Designing a minibinder against arsenate reductase

The target is arsenate reductase (glutaredoxin) from Actinomycetota.

Target sequence: MDPVTVFHNPRCSKSRGALELLRARGIEPVVVEYLKDPLDRAGLERILGATGVAPAALVRNDGRFRELGLDRADCATREQVVGVLLAHPELMERPVVFVGERAVIARPPEKVAELLD

Starting binder sequence: SEEKRRHIRELLDLIEEAKRGRVTERQIERLLEKIREIGRITENRSLLFFLRAFEYDIRQYRRNGDPYDFREILDDDYKDFEKFLQ

The two are predicted to dock like this:
Amino acid sequence: MDPVTVFHNPRCSKSRGALELLRARGIEPVVVEYLKDPLDRAGLERILGATGVAPAALVRNDGRFRELGLDRADCATREQVVGVLLAHPELMERPVVFVGERAVIARPPEKVAELLD
Amino acid sequence: SEEKRRHIRELLDLIEEAKRGRVTERQIERLLEKIREIGRITENRSLLFFLRAFEYDIRQYRRNGDPYDFREILDDDYKDFEKFLQ
């Protein structure tokens, strides 16, 4: 079995849902609470590479984003997004699930199944 | 189905209403009832999961208050439900 990691926010229902789905399939992932143990640059770059999402998709466009005075135009490139998420880890979209070197943003949590076929 | 989309649009409208000010008990009851209505008319597993997650978050807010802004919860759920209109 390839290693499975969940970048987890326990206050997010989709993040909890991803854990429940994995556990229902007999998989116990490594759980990283990234707000307590923030990712470094290499970790954020790994997420962008493995998920293949447009960099802007990893940054949440929520009320906190607006409170910080950030502009979506400054969250377009990989380097811009890494910088934003190093400074403001609460803005990272979650959950991020790895199976081996492949990853998805599991919204909805059922997207983890794409990694398990 | 068009019926499912209509109910989802109604849910999104209720969410927008709730975001405009302090959420009232009546608005919470309307959100919960709409969630149940959609749950009765769909077998889409992703949608059912999002409905259950939203219901749980609303009930936690009602019971304990919200260590996060309830508007943040509503914004998050709005984005997830909106995808079912496309």

Every structure and every change in binding described here comes from a computer model judging predicted interfaces, and none has been measured.

Trial 1. We begin with two swaps in the binder, aspartate in place of Ser46 and asparagine in place of Lys79. The predicted effect is positive. The starting design has no reliable placement on the target, whereas now Asp46, in the binder's third helix, rests against the target's Pro108, and Asn79, in the fourth, lies at the edge of the target's Asn61 and Glu93. Both swaps make the binder more negative, which plausibly suits a site rich in arginine, though we cannot divide the credit. This design becomes the running best.

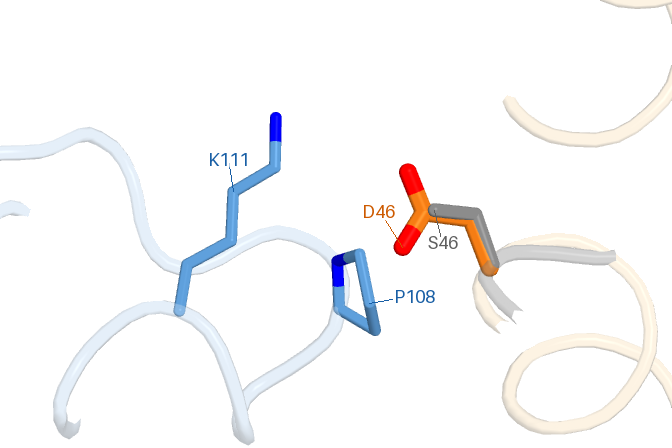
Aspartate in place of Ser46 near the target's Pro108 and Lys111, with the old binder laid onto the new pose; in close-ups the old side chain is gray, the new one orange and the target's residues blue. Each close-up shows one of several predicted models, with close polar atoms joined by dashes; the text goes by what most predictions agree on, which may be fewer bonds.

Trial 2. In the binder's fourth helix we put phenylalanine in place of Glu72 and glutamate in place of Tyr78. The pair ranks higher. Glu72 formed a salt bridge with the target's Arg11; the ring gives that up and lies against Arg11, Cys12 and Arg94. Arginine offers a flat face and a hydrocarbon stem as well as a charge, so an aromatic neighbour can suit it. Glu78 just reaches the target's Arg66, where the tyrosine had no lasting partner. Elsewhere, the binder's Phe49 trades the target's Glu110 for Lys14, and the binder's Tyr68 gains a hydrogen bond to Arg11. Both swaps carry forward.

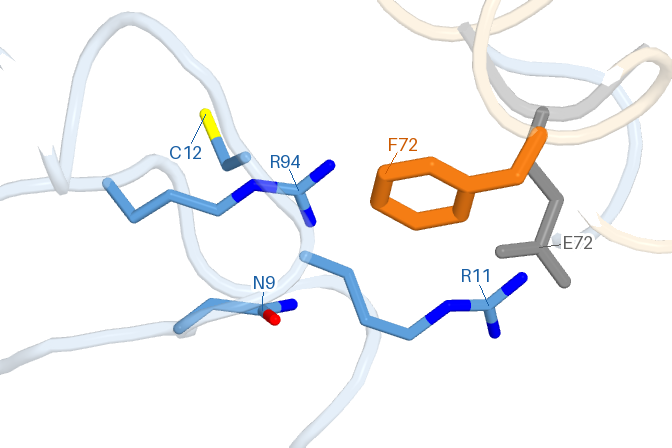
Phenylalanine in place of Glu72, with the target's Asn9, Arg11, Cys12 and Arg94.

Trial 3. Next comes tyrosine in place of Asp57, together with glutamate in place of Asn79. This is expected to hurt badly, and the model can no longer place the binder with confidence. In the running best, Asp57 on the third helix makes a hydrogen bond to the target's Ser13 and a salt bridge to Arg16, while Asn79 hydrogen-bonds to the target's Glu93. Tyrosine cannot form that salt bridge, and glutamate would set one acid against another. Either could be responsible, and we keep neither.

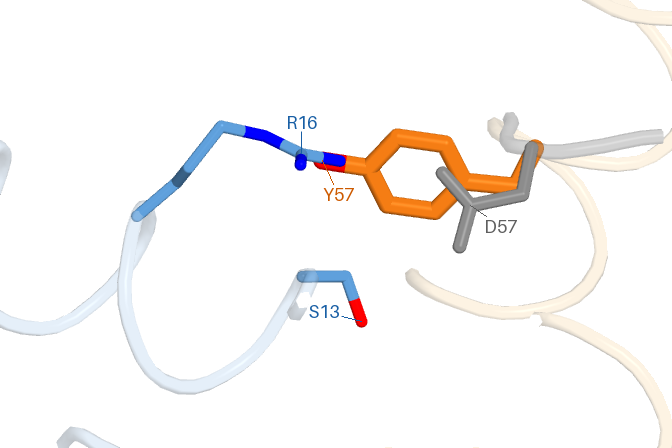
Tyrosine in place of Asp57, with the target's Ser13 and Arg16.

Trial 4. Now a single swap, asparagine in place of Asp80. The design ranks far lower than the running best. Asp80, on the binder's fourth helix, forms salt bridges with the target's Lys14 and Arg107 and also leans on the latter; with asparagine, no dependable pose remains. Since the two side chains have nearly the same shape, the negative charge is probably what matters. Asp80 stays.

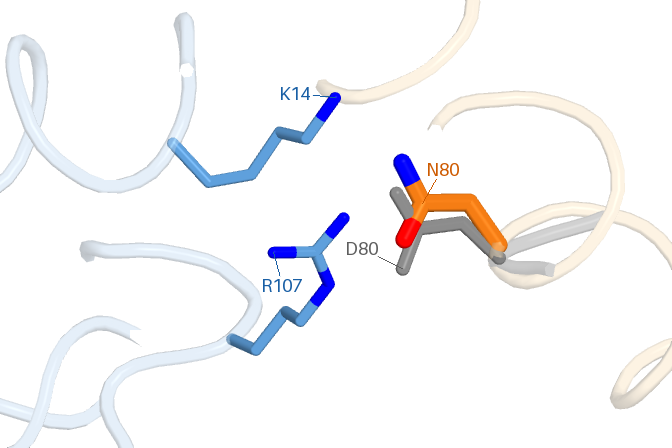
Asparagine in place of Asp80 beside the target's Lys14 and Arg107, with the variant laid onto the earlier design's pose.

Trial 5. About one helical turn back, we try tryptophan in place of Asp77. It is predicted to be strongly deleterious. The aspartate pairs with the target's Lys14, while the variant has no trustworthy pose to inspect. The swap changes both charge and size, so we cannot simply blame the missing salt bridge. A likely explanation is that the large double ring has no room beside Lys14. The running best is unchanged.

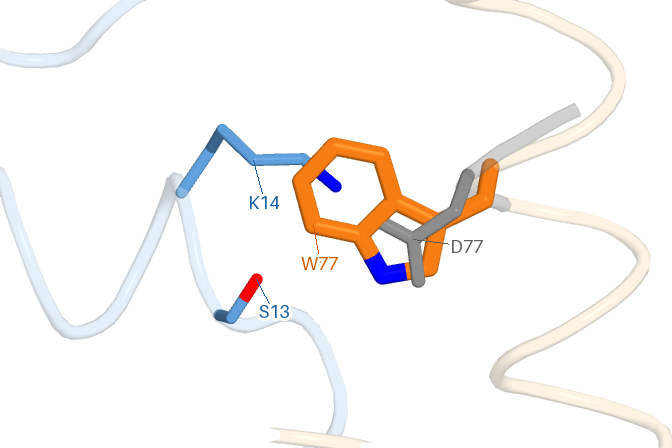
Tryptophan in place of Asp77, with the target's Ser13 and Lys14.

Trial 6. Here the binder takes isoleucine in place of Phe49 and aspartate in place of Phe72. The predicted effect is sharply negative, and the docking becomes uncertain. Phe49, on the third helix, had covered the target's Lys14, Pro108 and Pro109, while Phe72 covered Arg11, Cys12 and Arg94. Prolines make good partners for a flat ring, which a branched isoleucine may imitate poorly, and aspartate offers little packing surface. With both rings removed together, their separate costs are unknown. We retain both phenylalanines.

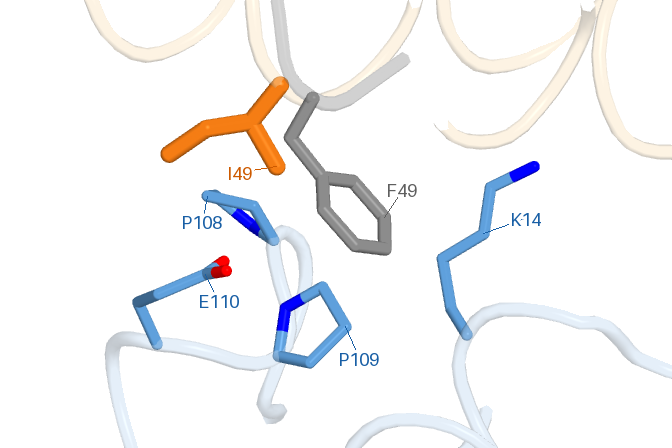
Isoleucine in place of Phe49, with the target's Lys14, Pro108, Pro109 and Glu110.

Trial 7. We put tyrosine in place of Phe72 and tyrosine in place of Asn79. The result ranks much lower, with no convincing placement. At the binder's position 72, tyrosine adds only a hydroxyl, but that group would need space and a partner near the target's Arg11, Cys12 and Arg94. At position 79, a bulky ring replaces the small amide that bonded to the target's Glu93. Crowding at either spot could explain the outcome, and both swaps are dropped.

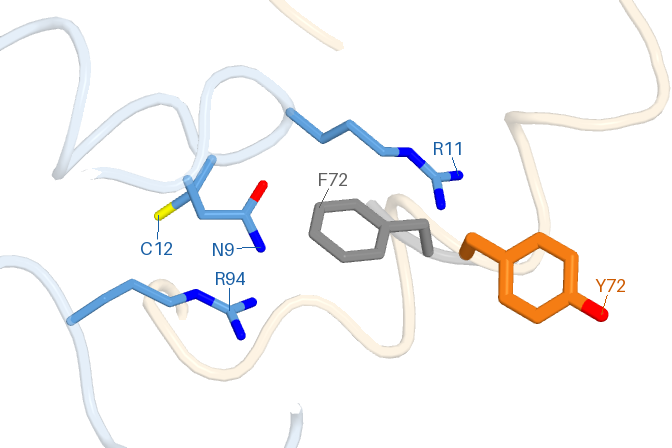
Tyrosine in place of Phe72 near the target's Asn9, Arg11, Cys12 and Arg94, with the variant laid onto the earlier design's pose.

Trial 8. This trial combines valine in place of Phe72 with glutamate in place of Asp76. Together they are expected to hurt a great deal, and the pose is again unresolved. The binder's Asp76 sits in a nest of positive charge, forming salt bridges with the target's Lys14, Arg60, Arg94 and Arg107 and a backbone hydrogen bond with Arg107. Glutamate keeps the charge but reaches farther, which may spoil so close a fit. Valine also removes the ring beside the target's Cys12, so the blame may be shared. Neither is carried forward.

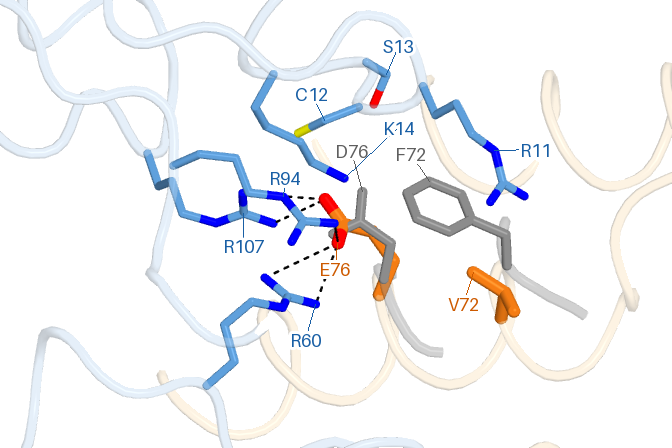
Glutamate in place of Asp76 and valine in place of Phe72, with the target's Arg11, Cys12, Lys14, Arg60, Arg94 and Arg107.

Trial 9. We try glutamate in place of Phe72, restoring the starting residue. The design ranks lower. Glu72 touches the target's Arg11 and regains its salt bridge, but no longer reaches Cys12 or Arg94. The binder's Tyr68 and Asp69 lose their polar links to Arg11, and new contacts from its Phe49 and Asn79 do not make up the difference. Because Glu78 is still present, this isolates the value of Phe72, whose broad packing appears to be worth more than a charge pair. The ring stays.

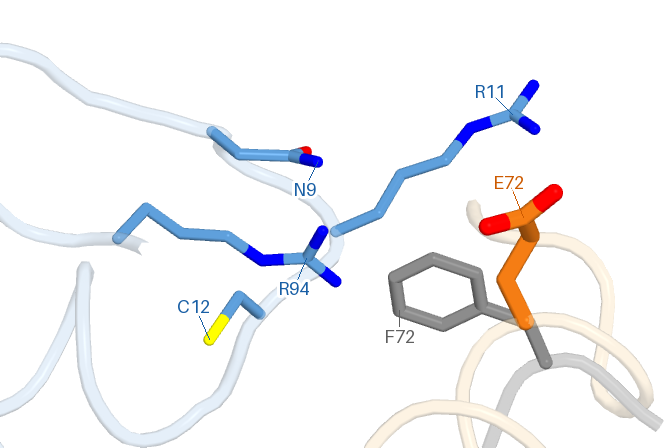
Glutamate in place of Phe72, with the target's Asn9, Arg11, Cys12 and Arg94.

Trial 10. The binder now gets phenylalanine in place of Asp69 and histidine in place of Glu78. The predicted effect is negative. Phe69 lies against the target's Arg11, where the aspartate made a salt bridge, and the neighbouring Tyr68 loses its hold on that arginine. His78 finds no steady partner, whereas the glutamate brushed the target's Arg66. Removing two acids that face arginines may be the cost, though the swaps are not separated. We set both aside.

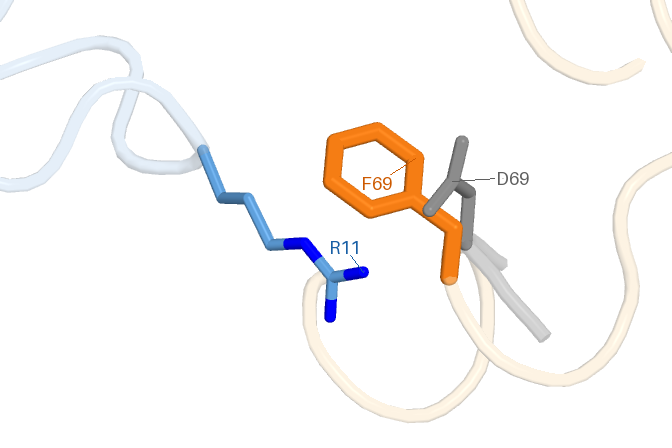
Phenylalanine in place of Asp69, with the target's Arg11.

Trial 11. On the binder's third helix we put tryptophan in place of Phe50. The model ranks this far below the running best. Yet tryptophan touches the same target residues as phenylalanine, namely Lys14, Arg107 and Pro108, and the only contact lost is the hydrogen bond from the binder's Tyr68 to Arg11. The contacts do not explain so large a drop. Perhaps the bigger ring fits less comfortably. We keep Phe50.

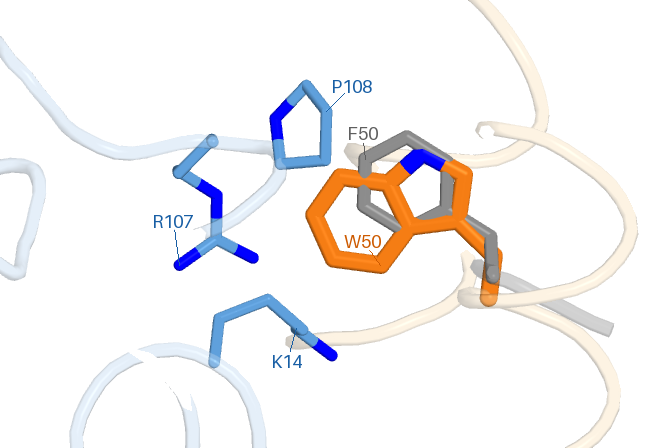
Tryptophan in place of Phe50, with the target's Lys14, Arg107 and Pro108.

Trial 12. Toward the end of the binder's fourth helix, we try methionine in place of Glu82. It is predicted to be beneficial. The glutamate had no consistent contact, and methionine only grazes the target's Asn61. Nearby, however, the binder's Asn79 now settles against the target's Arg60 and hydrogen-bonds to the backbone of Asn61, so the gain may come from better seating of this end of the helix. The bond from Tyr68 to the target's Arg11 disappears, which suggests it is dispensable. Met82 joins the running best.

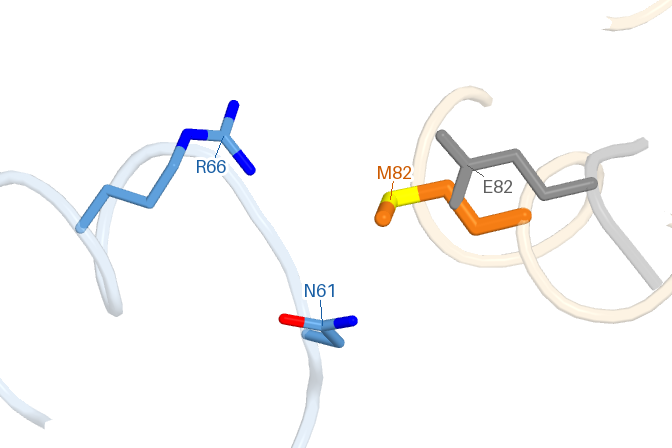
Methionine in place of Glu82, with the target's Asn61 and Arg66.

Trial 13. Next we have serine in place of Asp75, also on the fourth helix. This is expected to hurt. The aspartate skims the target's Arg60, Asp62, Gly63 and Arg64, while serine keeps only faint contact with Arg60 and Asp62. No salt bridge is broken, but an acid near these arginines may still supply longer-range attraction. Asp75 remains.

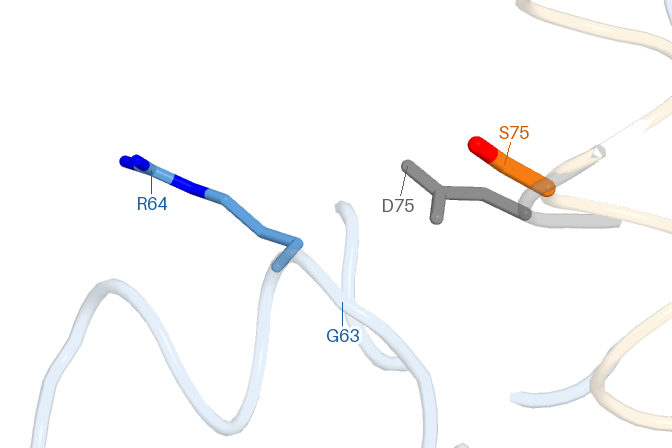
Serine in place of Asp75, with the target's Gly63 and Arg64.

Trial 14. We test valine in place of Phe72 on its own. The variant ranks lower. Valine only just reaches the target's Arg11 and leaves Cys12 and Arg94 uncovered, so being hydrophobic seems insufficient without the ring's reach. The binder does keep a pose, which suggests that glutamate at position 76 contributed to the larger loss in trial 8, although Met82 has been added since. Phe72 is retained.

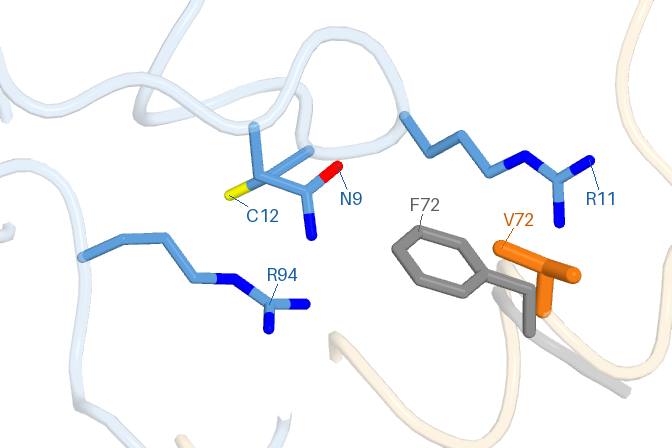
Valine in place of Phe72, with the target's Asn9, Arg11, Cys12 and Arg94.

Trial 15. Back on the binder's third helix, we put alanine in place of Asp46. The swap is predicted to be deleterious. Both side chains rest on the target's Pro108, so the contacts leave the difference unexplained. The aspartate may contribute through its general attraction to a positively charged site. It stays in the running best.

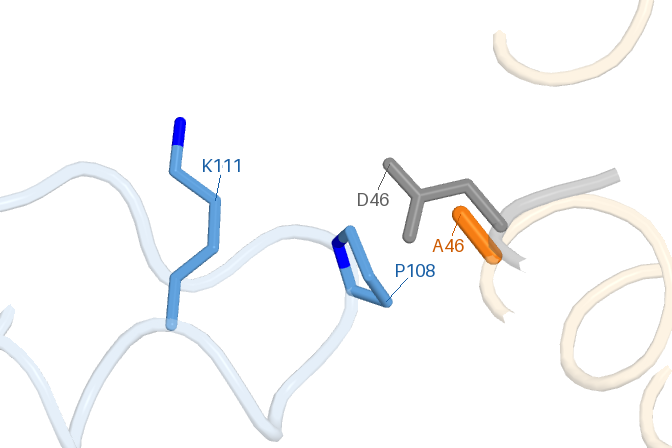
Alanine in place of Asp46, with the target's Pro108 and Lys111.

Trial 16. We pair tyrosine in place of Phe50 with arginine in place of Lys83. The predicted effect is negative. Tyr50 still lies on the target's Arg107 and Pro108 and adds a hydrogen bond to the Arg107 backbone, but loses touch with Lys14. Arg83 preserves the lysine's salt bridge to the target's Glu93 and no longer sits close to the like charge of Arg107. These contacts look reasonable and do not clearly account for the result, although position 50 may simply prefer the smaller ring, as with tryptophan. Neither swap is kept.

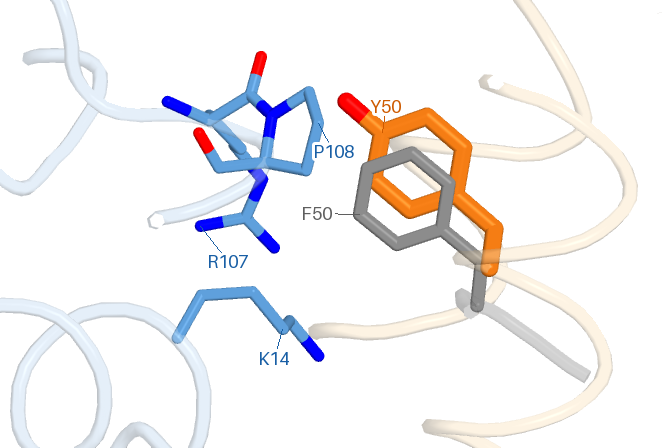
Tyrosine in place of Phe50, with the target's Lys14, Arg107 and Pro108.

Trial 17. Now the binder has asparagine in place of Asp69 and alanine in place of Asp75. This ranks far lower, and no reliable pose emerges. In the running best both acids make only light contact, Asp69 with the target's Arg11 and Asp75 with the stretch from Arg60 to Arg64. Such slight contacts hardly explain the size of the loss, but neutralising both may weaken the overall electrostatic match, in keeping with trials 10 and 13. Both aspartates stay.

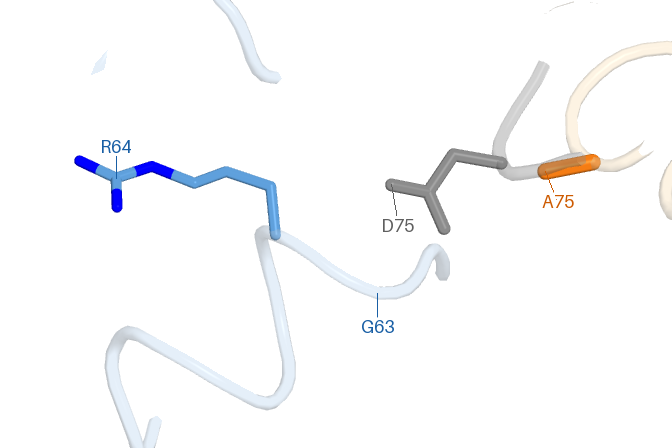
Alanine in place of Asp75, with the target's Gly63 and Arg64.

Trial 18. We put serine in place of Asp77. It is expected to help substantially. The salt bridge to the target's Lys14 gives way to a glancing touch, while the binder's Glu78 gains a hydrogen bond to the backbone of the target's Gly63. Lys14 still has Asp76 and Asp80 as binder partners, so another acid may have been redundant, and a smaller side chain may let the helix settle. That reading also fits the large predicted loss with tryptophan here. Ser77 is carried forward.

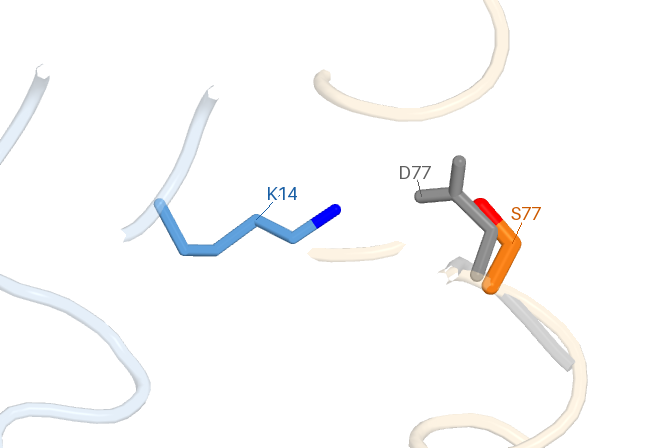
Serine in place of Asp77, with the target's Lys14.

The design from trial 18 is the best overall. It carries Asp46, Phe72, Ser77, Glu78, Asn79 and Met82, ranks far higher than the start, and has a confidently predicted interface.

Final binder sequence: SEEKRRHIRELLDLIEEAKRGRVTERQIERLLEKIREIGRITENRDLLFFLRAFEYDIRQYRRNGDPYDFRFILDDSENDFMKFLQ

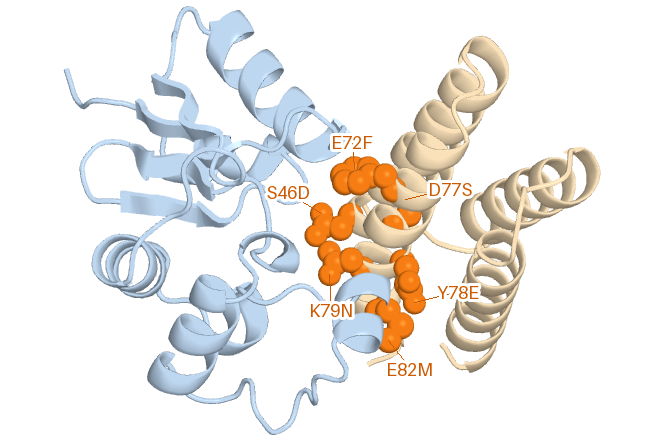
The whole final complex, with the target pale blue, the binder pale orange and the side chains that differ from the start as orange spheres.

So what does this target want? The predictions favor an acidic face on the binder's third and fourth helices. At its centre, Asp76 meets the target's Lys14, Arg60, Arg94 and Arg107, and Asp80 meets Lys14 and Arg107. In the final model, the binder's Asp57 engages Ser13 and Lys14, and its Glu16 and Glu78 pair with Arg66. The outlying aspartates at binder positions 46, 69 and 75 also appear worth keeping. Where the target is acidic, the binder answers with Arg71 against Glu67, and with Lys83 and the small amide of Asn79 against Glu93.

Among these charges, the predictions favor phenylalanine at binder position 72 against the target's Arg11, Cys12 and Arg94, and at positions 49 and 50 around its Pro108, though position 49 was never changed alone. They also favor a small serine at position 77 and methionine at the rim, at position 82. They argue against neutralising Asp80, putting tryptophan at position 50 or 77, shrinking Phe72 and, less certainly, lengthening Asp76. Nor do they reward every salt bridge, since at positions 72 and 77 the design ranks higher with a neutral side chain of suitable size.